Biochemist: The target is a bacterial glutaredoxin: MNVTLYKSSLCPRCHLARKYLEQLKADQPDLEIEYVDILVSPRRTLSDGVRMIPAIKSGQDILSGIFLDKKTLAAFLDKIRQNSTR

The starting binder is an antibody Fv: VH: EVQLQQSGPDLVKPGASVKISCKTSGYSFLFSIIHWVKQSHGKSLEWIGGIDAYDDITSYNQKFKDKATMTVDKSSSTGYMELRSLTSEDSAVYYCTRLTLIFSEGENPFYWGQGTLVTVSS VL: DIQMTQTTSSLSASLGDRVTITCSASQGISKFLNWYQQKPDGTVKLLIYYASNLASGVPSRFSGSGSGTDYSLTISNLEPEDIATYYCQQLGNVPLTFGGGTKLEIK

Backbone model:
């Protein structure tokens, strides 16, 4: 299962989202995380449909918000896993 | 459109305080990191610190930790920086800058206010 | 703290010239470097972010390059409106530090 986290090094909320996502990865050995910094790859961020950070994307599913807590991230990963069994 | 409008110039006495405002336009304030920058005459730009407009988390340059206090007012989409115990060394132009966490075509990740001149005179 | 050095504080050039302004960091900053233009009236604008990304609305005659500790800003065809002071800033580590600036003047 592949996910991409969109973030910025100057964004405290993005650091928290990264921390939570890495904690969830510890229990999910098949989870692969890619990190995209909006200052490094601005065109990719826009072409991926991302309009705010922090954001997480898998396939066509995008989750974004002012703050992404661990429960919200876990629910998103569960949704993606359910969709992939089809 | 995103605009940063700073308060006008201040002439203040030594020992006083000044509070500089930085008003952003529009709905994007909660998706902003507001930074403050000092420019002294004949010197380079110095980063004072930054504040997350959503949760008020701050990061200060240690040089300014005892001089500056950054705050935000979410209801007016305005950031503030208060400078206390003013001396002639605090005479400078102060800029607010904004890192946006909302990303649109045609917008830049960093915007600058017009600057606020603070003059400390006896 | 990461020290940023712009060794040339003032640079004179003629209209139409190719101008290069340099900026060095005291340690690697992994391309987390911005270039800003400050006009004589004090107005500051972003030119380049992440060493080489051209900001929206900035003329294509501006370009940035570099990696590690050494970075440069190039103006390929100097125009009258390019008369300004140019600053680099590192964003790789707090405190976020600026170079001393390079003032660009007409010969």
């Amino acid at each position: 299962m592949n996910v991409t986290l969109y973030k910025s090094s100057l964004c405290p909320r993005c650091h928290l989202a990264r921390k939570y996502l890495e904690q969830l990865k510890a229990d999910q050995p098949d989870l692969e995380i890619e990190y995209v910094d909006i200052l490094v790859s601005p065109r990719r961020t826009l072409s991926d449909g991302v309009r705010m950070i922090p954001a997480i994307k898998s396939g066509q599913d995008i989750l974004s918000g002012i703050f992404l807590d661990k429960k919200t991230l876990a629910a998103f990963l569960d949704k993606i896993r359910q969709n992939s069994t089809r | 459109e995103v605009q940063l409008q700073q308060s006008g110039p201040d002439l203040v006495k030594p020992g006083a305080s000044v509070k500089i405002s930085c008003k952003t336009s529009g709905y994007s304030f909660l998706f902003s990191i507001i930074h403050w920058v000092k420019q002294s005459h004949g010197k380079s730009l110095e980063w004072i610190g930054g504040i997350d407009a959503y949760d008020d988390i701050t990061s200060y340059n240690q040089k300014f930790k005892d001089k500056a206090t950054m705050t935000v007012d979410k209801s007016s989409s305005t950031g503030y920086m208060e400078l206390r115990s003013l001396t002639s060394e605090d005479s400078a132009v102060y800029y607010c800058t904004r890192l946006t966490l909302i990303f649109s075509e045609g917008e830049n990740p960093f915007y600058w206010g017009q600057g606020t001149l603070v003059t400390v005179s006896s | 703290d990461i020290q940023m050095t712009q060794t040339t504080s003032s640079l004179s050039a003629s209209l139409g010239d190719r101008v290069t302004i340099t900026c060095s960091a005291s340690q690697g900053i992994s391309k987390f470097l911005n270039w800003y233009q400050q006009k004589p009236d004090g107005t500051v604008k972003l030119l380049i972010y992440y060493a080489s990304n051209l900001a929206s609305g900035v003329p294509s005659r501006f370009s940035g390059s570099g990696s590690g500790t050494d970075y440069s800003l190039t103006i390929s065809n100097l125009e009258p409106e390019d008369i300004a002071t140019y600053y680099c800033q590192q964003l790789g580590n707090v405190p976020l530090t600026f170079g001393g600036g390079t003032k660009l003047e007409i010969k």

Where do they meet?

Structural biologist: Every structure and outcome here is a model's prediction, and none comes from experiment. H: and L: mark the antibody's heavy and light chains, each numbered sequentially, while target residues have no prefix.

The site spans S8 to R13, L16, much of D37 to L46, V50 to I53, I66 and F67. In the starting design, CDR-H3 forms backbone hydrogen bonds with R51 and I53 and joins the light chain in covering L10 and L39. H:D52 makes a salt bridge with R13. This design is our reference until one with stronger predicted binding replaces it.

Biochemist: What happens with H:I33E and H:F110I?

Structural biologist: Predicted binding is weaker. H:I33 in CDR-H1 grazes L10 and P12, while H:F110 in CDR-H3 rests against L10 and L39. The variant cannot be placed reliably, so its contacts are unknown. A charge beside nonpolar residues or the loss of the ring could be responsible.

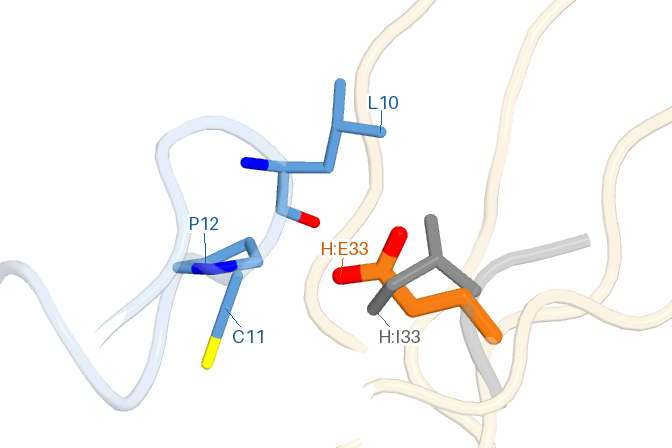
H:I33E near L10, C11 and P12, with the old side chain gray, the new one orange and target residues blue. Throughout, dashed lines are the polar contacts of just the one model drawn; the text goes by what most predictions agree on, which may be fewer bonds.

Biochemist: And H:P109M, H:F110V and L:L91Y?

Structural biologist: These also weaken predicted binding. In the reference, H:P109 touches L39, L:L91 in CDR-L3 touches L10, and H:F110 reaches both. No dependable pose emerges. The replacements remain largely hydrophobic, suggesting that shape matters around these target leucines.

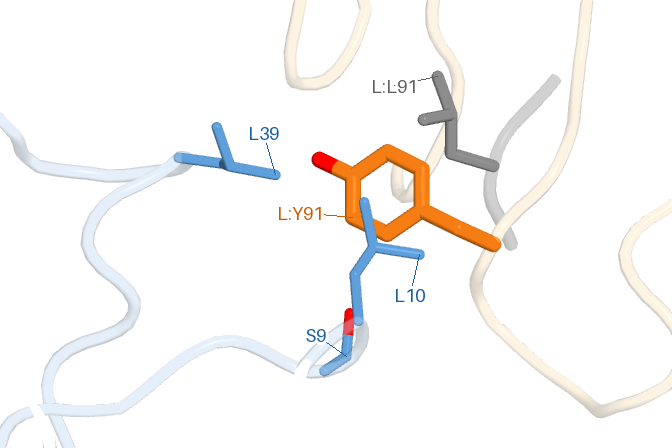
L:L91Y beside S9, L10 and L39.

Biochemist: How about H:L101Y, H:F103I and L:L91G?

Structural biologist: The design is predicted to bind more weakly. H:L101 lies against C11 and I53, and H:F103 against T45, L46 and R51; they also supply CDR-H3's backbone hydrogen bonds. The new arrangement is uncertain. Tyrosine may crowd the loop, and glycine leaves no side chain to meet L10.

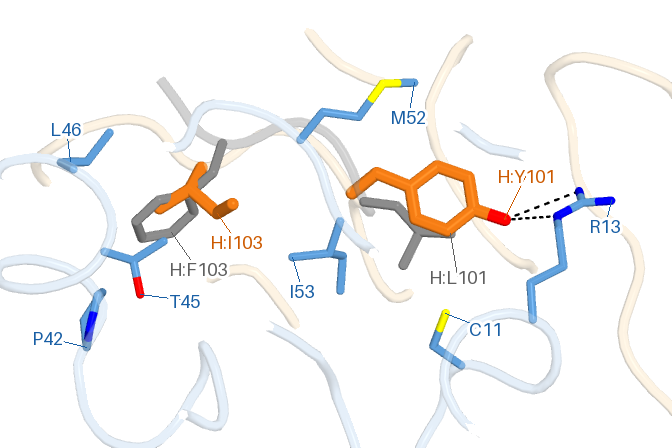
H:F103I and H:L101Y among C11, T45, L46, M52 and I53.

Biochemist: What about H:L99Y, H:F103I and L:F32Y?

Structural biologist: Predicted binding is stronger, and this becomes the reference. H:Y99 in CDR-H3 keeps leucine's contact with L10, adds packing against S8 and L39, and hydrogen-bonds to S8. L:Y32 in CDR-L1 stays on V40 and gains a hydrogen bond to D37. Tyrosine plausibly suits both places because a polar partner sits beside a hydrophobic surface. H:I103 retains phenylalanine's contacts and adds I38 and M52. All three carry forward, though their contributions cannot be separated.

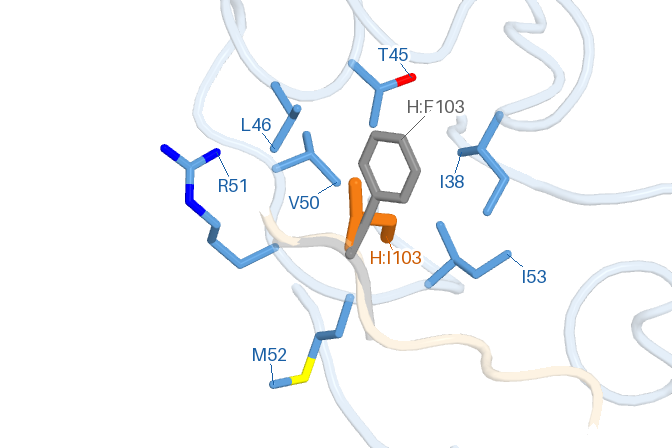
H:F103I surrounded by I38, T45, L46, R51 and M52.

Biochemist: What do H:F31N and H:N108S do?

Structural biologist: They give weaker predicted binding. H:F31 in CDR-H1 covers M52 and I66, whereas asparagine only brushes them and R13. Neither residue at H:108 holds a lasting contact, so lost hydrophobic packing at H:31 is the likelier cause.

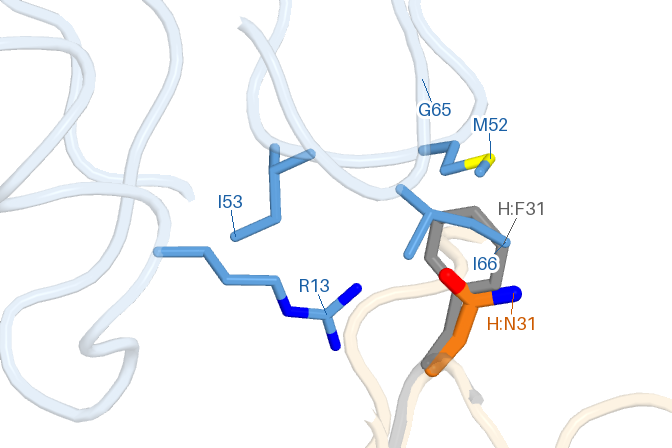
H:F31N facing R13, M52 and I66.

Biochemist: And L:Y50L with L:L91V?

Structural biologist: Predicted binding is much weaker. L:Y50 in CDR-L2 lies across L39 and V40 in the reference, and L:L91 meets L10. Smaller side chains might cover these surfaces poorly, but there is no trustworthy pose to confirm it.

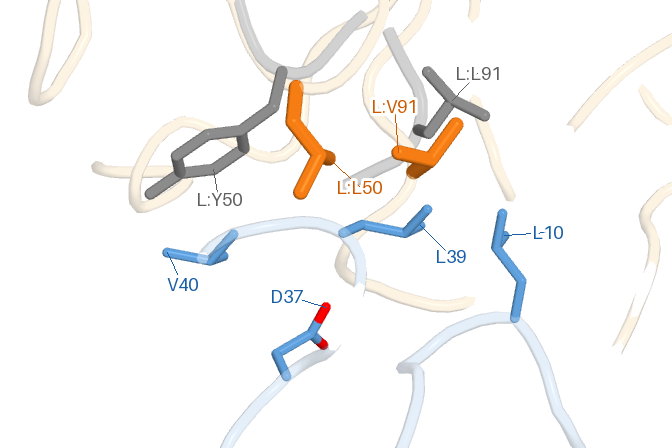
L:Y50L and L:L91V with L10, D37, L39 and V40.

Biochemist: How do H:I33K and L:L91D fare?

Structural biologist: The prediction is weaker binding. H:I33 sits against P12 in this reference, and L:L91 against L10. The variant's placement is unresolved, but both substitutions bring charge to nonpolar contacts, where shedding water would probably be costly.

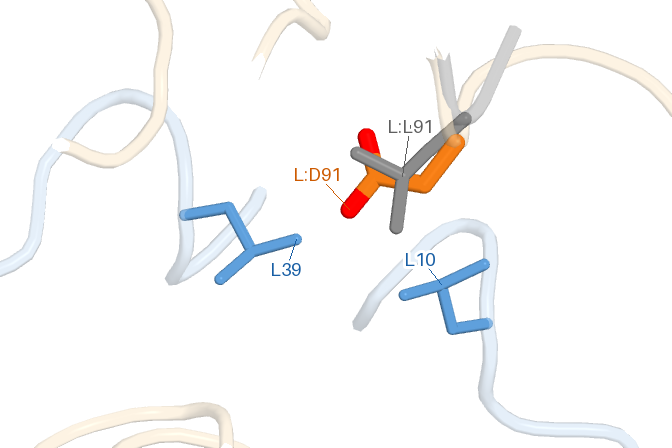
L:L91D near L10 and L39, with the variant laid onto the reference pose.

Biochemist: What of H:S32Q, H:I103W and L:L91M?

Structural biologist: Binding is predicted to weaken. H:Q32 loses serine's faint touch on R13, and L:M91 still meets L10. H:W103 keeps the R51 backbone bond and most of the packing, trading M52 for I53. These modest contact changes do not clearly explain the result.

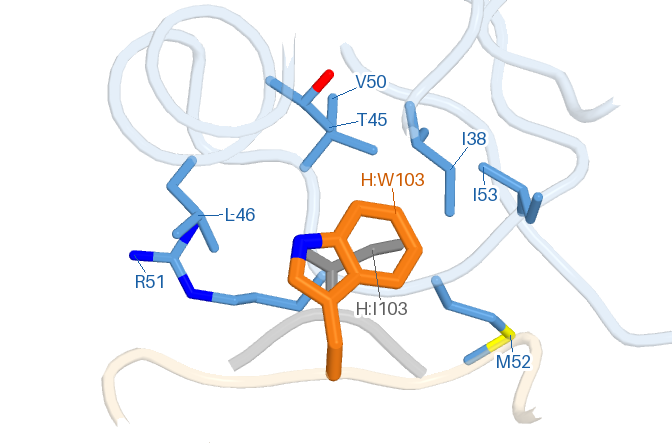
H:I103W among I38, T45, L46, R51, M52 and I53.

Biochemist: And H:F31H with H:L101I?

Structural biologist: That pair makes predicted binding much weaker. The original residues pack against M52 and I66, and C11 and I53, respectively; the new contacts cannot be assigned. Histidine is more polar than phenylalanine, and isoleucine branches next to the backbone, which might disturb the hydrogen bond to I53.

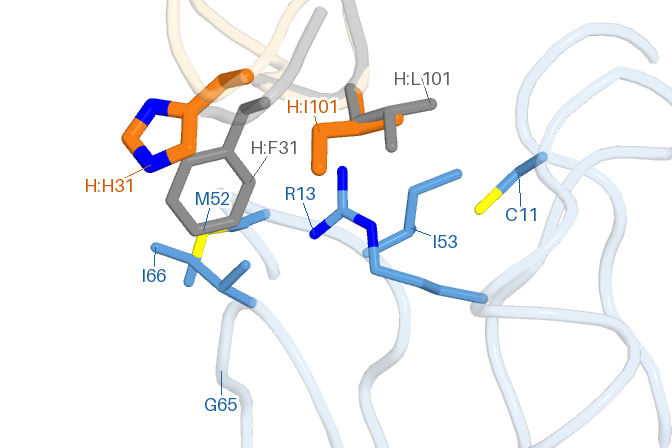
H:L101I and H:F31H near C11, M52, I53 and I66.

Biochemist: What follows from H:I33F, H:Y99V and L:Y49I?

Structural biologist: Much weaker predicted binding, with no reliable pose. Valine cannot reproduce H:Y99's hydrogen bond to S8 and has less reach toward L10 and L39. Phenylalanine may crowd P12, and replacing the framework residue L:Y49 removes a ring from L39 and P42. Any of these could contribute.

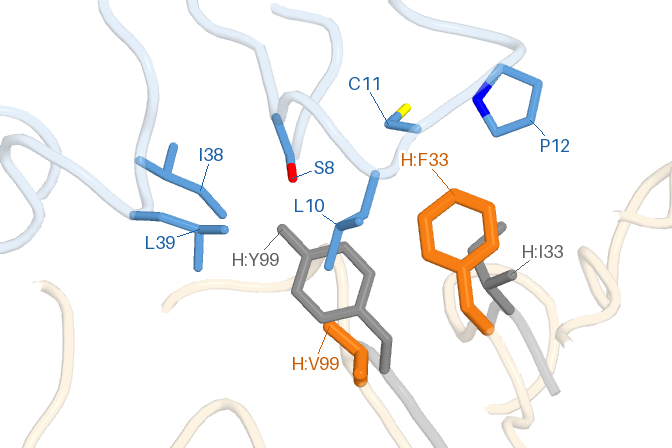
H:Y99V and H:I33F beside S8, L10, P12 and L39.

Biochemist: How about H:I33V and L:L91G?

Structural biologist: Predicted binding comes out weaker. Both trim hydrophobic side chains, one from P12 and the other from L10. Lost packing is a reasonable inference, although the variant's geometry is too uncertain to show it.

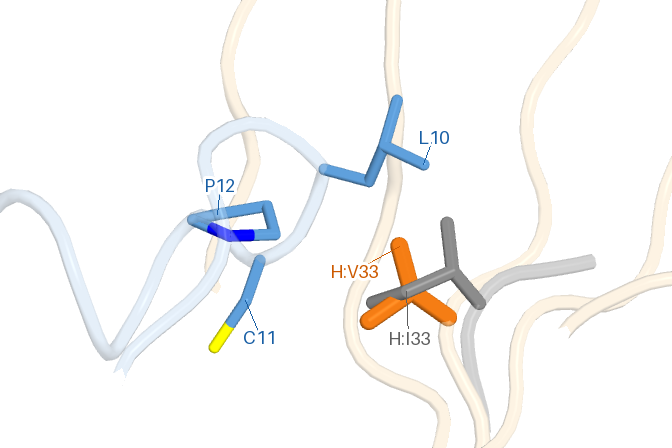
H:I33V next to L10, C11 and P12.

Biochemist: And H:Y99I, H:I103Y and L:Y32N?

Structural biologist: This design is predicted to bind far more weakly. It removes the tyrosines that hydrogen-bond to S8 and D37, and puts a large ring where H:I103 fits among I38, L46 and M52. With no settled pose, I cannot say what the replacements touch.

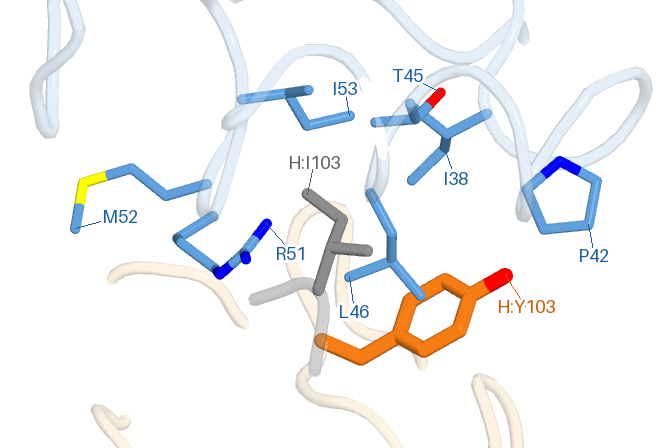
H:I103Y near I38, T45, L46 and M52, with the variant laid onto the reference pose.

Biochemist: What happens with H:I103V, H:S104A and L:Y50I?

Structural biologist: Predicted binding is weaker. The shorter H:V103 keeps the R51 backbone bond but no longer reaches M52. H:A104 skims L46 as serine does. L:I50 still contacts L39 and V40, yet nearby L:N53 loses its hydrogen bond to the L39 backbone. Either loss could matter.

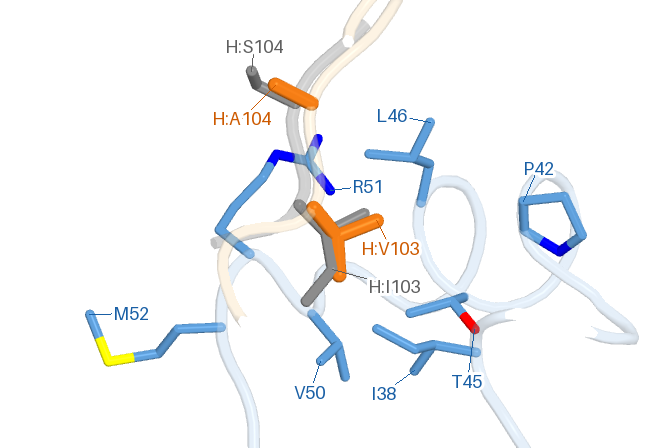
H:I103V and H:S104A with I38, L46, R51 and M52.

Biochemist: What about H:I103F, H:E105V and L:Y50F?

Structural biologist: Together they weaken predicted binding, and the pose is uncertain. H:103 returns to phenylalanine, which lacks the I38 and M52 contacts in the starting design. H:E105 only grazes L46 in the reference, and the ring on L39 and V40 loses its hydroxyl. No single cause stands out.

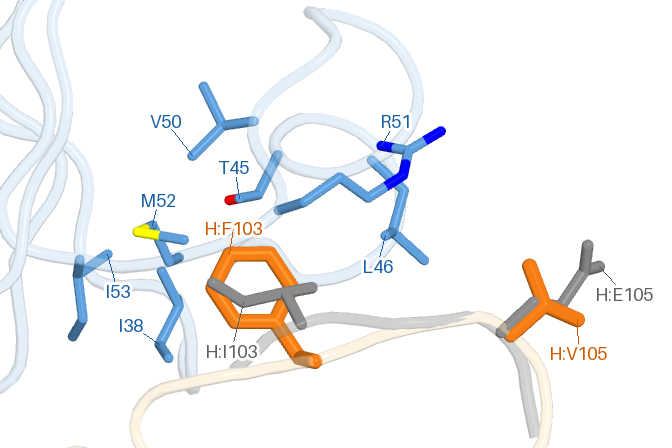
H:I103F and H:E105V around I38, T45, L46 and M52.

Biochemist: And H:D55S with L:G92R?

Structural biologist: Predicted binding is much stronger, making this the new reference. H:D55 in CDR-H2 has only a marginal contact with R13, and serine makes no persistent one. Neither glycine nor arginine at L:92 steadily touches the target. Nearby H:I57 gains packing against P12, perhaps through a loop adjustment, but the contacts leave so large a gain mostly unexplained.

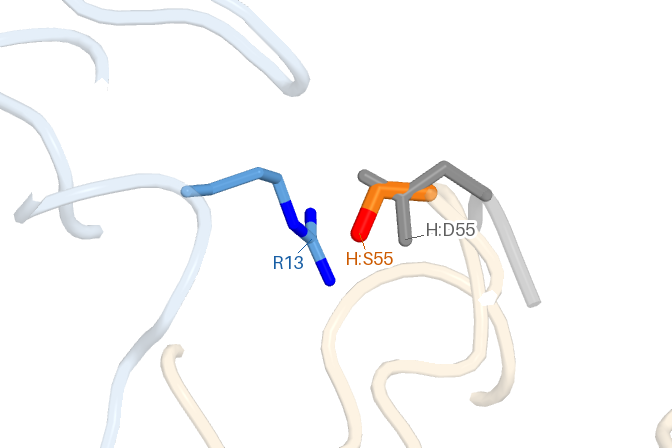
H:D55S near R13.

Biochemist: How do H:F31M, H:I103L and H:P109F fare?

Structural biologist: They strengthen predicted binding, and the reference takes on all three. H:M31 preserves the contacts with M52 and I66, and H:L103 keeps isoleucine's partners and backbone bond. Where proline meets only L39, H:F109 also reaches I38 and P42. Elsewhere, L:L96 gains L10 while H:L30 loses I66. Broader hydrophobic coverage is a plausible explanation, though no substitution is isolated.

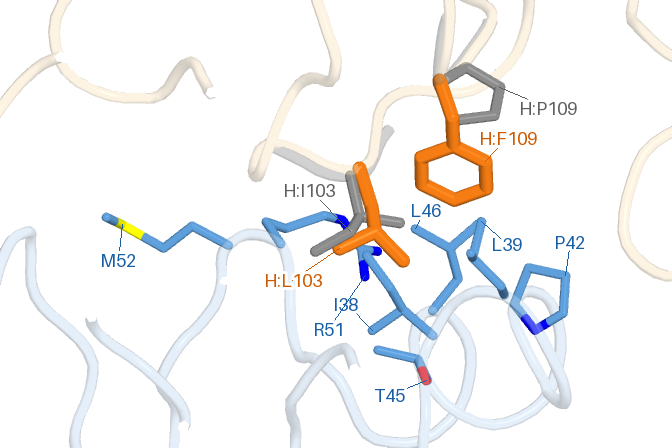
H:I103L and H:P109F against I38, L39, P42, L46 and M52.

Biochemist: What do H:A53I, H:F109Y and L:Y49R do?

Structural biologist: Predicted binding becomes much weaker, and the pose shifts. H:Y109 holds none of phenylalanine's contacts, L:R49 merely brushes L39 instead of resting on P42, and H:I53 loses alanine's light touch on R13. New packing appears between H:I33 and C11, H:H35 and L10, and H:D52 and R13. However, H:M31 leaves M52 and I66, and H:L30 loses its backbone hydrogen bond to R13. Added polarity near L39 and P42 may be what displaces the antibody.

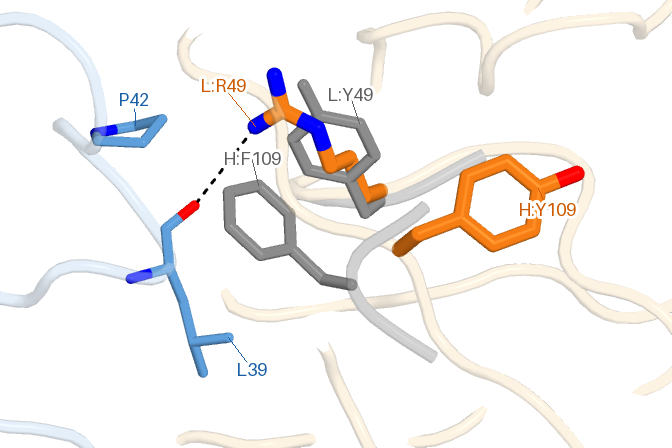
H:F109Y and L:Y49R near L39 and P42, with the old binder laid onto the new pose.

Biochemist: Which design is best overall?

Structural biologist: The one carrying H:F31M, H:D55S, H:L99Y, H:F103L, H:P109F, L:F32Y and L:G92R. Its predicted binding is much stronger than the starting design's, and its interface is modelled with confidence.

Its sequence is: VH: EVQLQQSGPDLVKPGASVKISCKTSGYSFLMSIIHWVKQSHGKSLEWIGGIDAYSDITSYNQKFKDKATMTVDKSSSTGYMELRSLTSEDSAVYYCTRYTLILSEGENFFYWGQGTLVTVSS VL: DIQMTQTTSSLSASLGDRVTITCSASQGISKYLNWYQQKPDGTVKLLIYYASNLASGVPSRFSGSGSGTDYSLTISNLEPEDIATYYCQQLRNVPLTFGGGTKLEIK

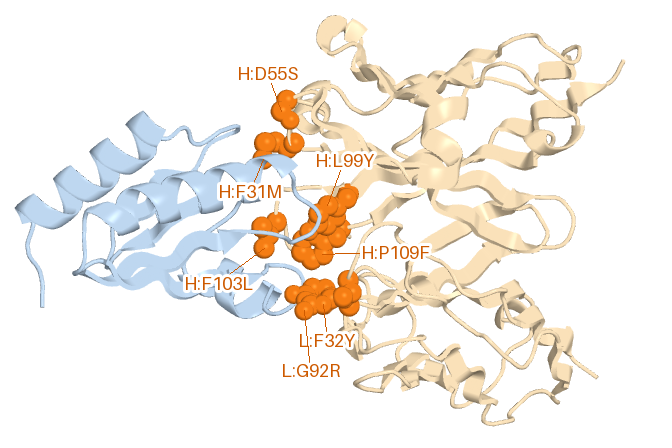
The whole final complex, with the target pale blue, the binder pale orange and side chains that differ from the start as orange spheres.

Biochemist: So what does this target want from a binder?

Structural biologist: The predictions favor a hydrophobic CDR-H3 whose backbone pairs with R51 and I53, with leucine at H:101, leucine or isoleucine at H:103, and phenylalanines at H:109 and H:110 around L39. Tyrosines at H:99 and L:32 combine packing with hydrogen bonds to S8 and D37. Methionine or phenylalanine at H:31 suits M52 and I66, and H:D52 supplies a salt bridge to R13. H:S55 with L:R92 is favored as a pair, for unclear reasons.

They also favor keeping H:I33 on P12, L:L91 on L10, and L:Y49 and L:Y50 along L39 to P42. They disfavor designs that put charge on these nonpolar contacts, trim the side chains covering them, or make H:31 polar. Since the substitutions always come in groups, each preference at a single position remains an inference.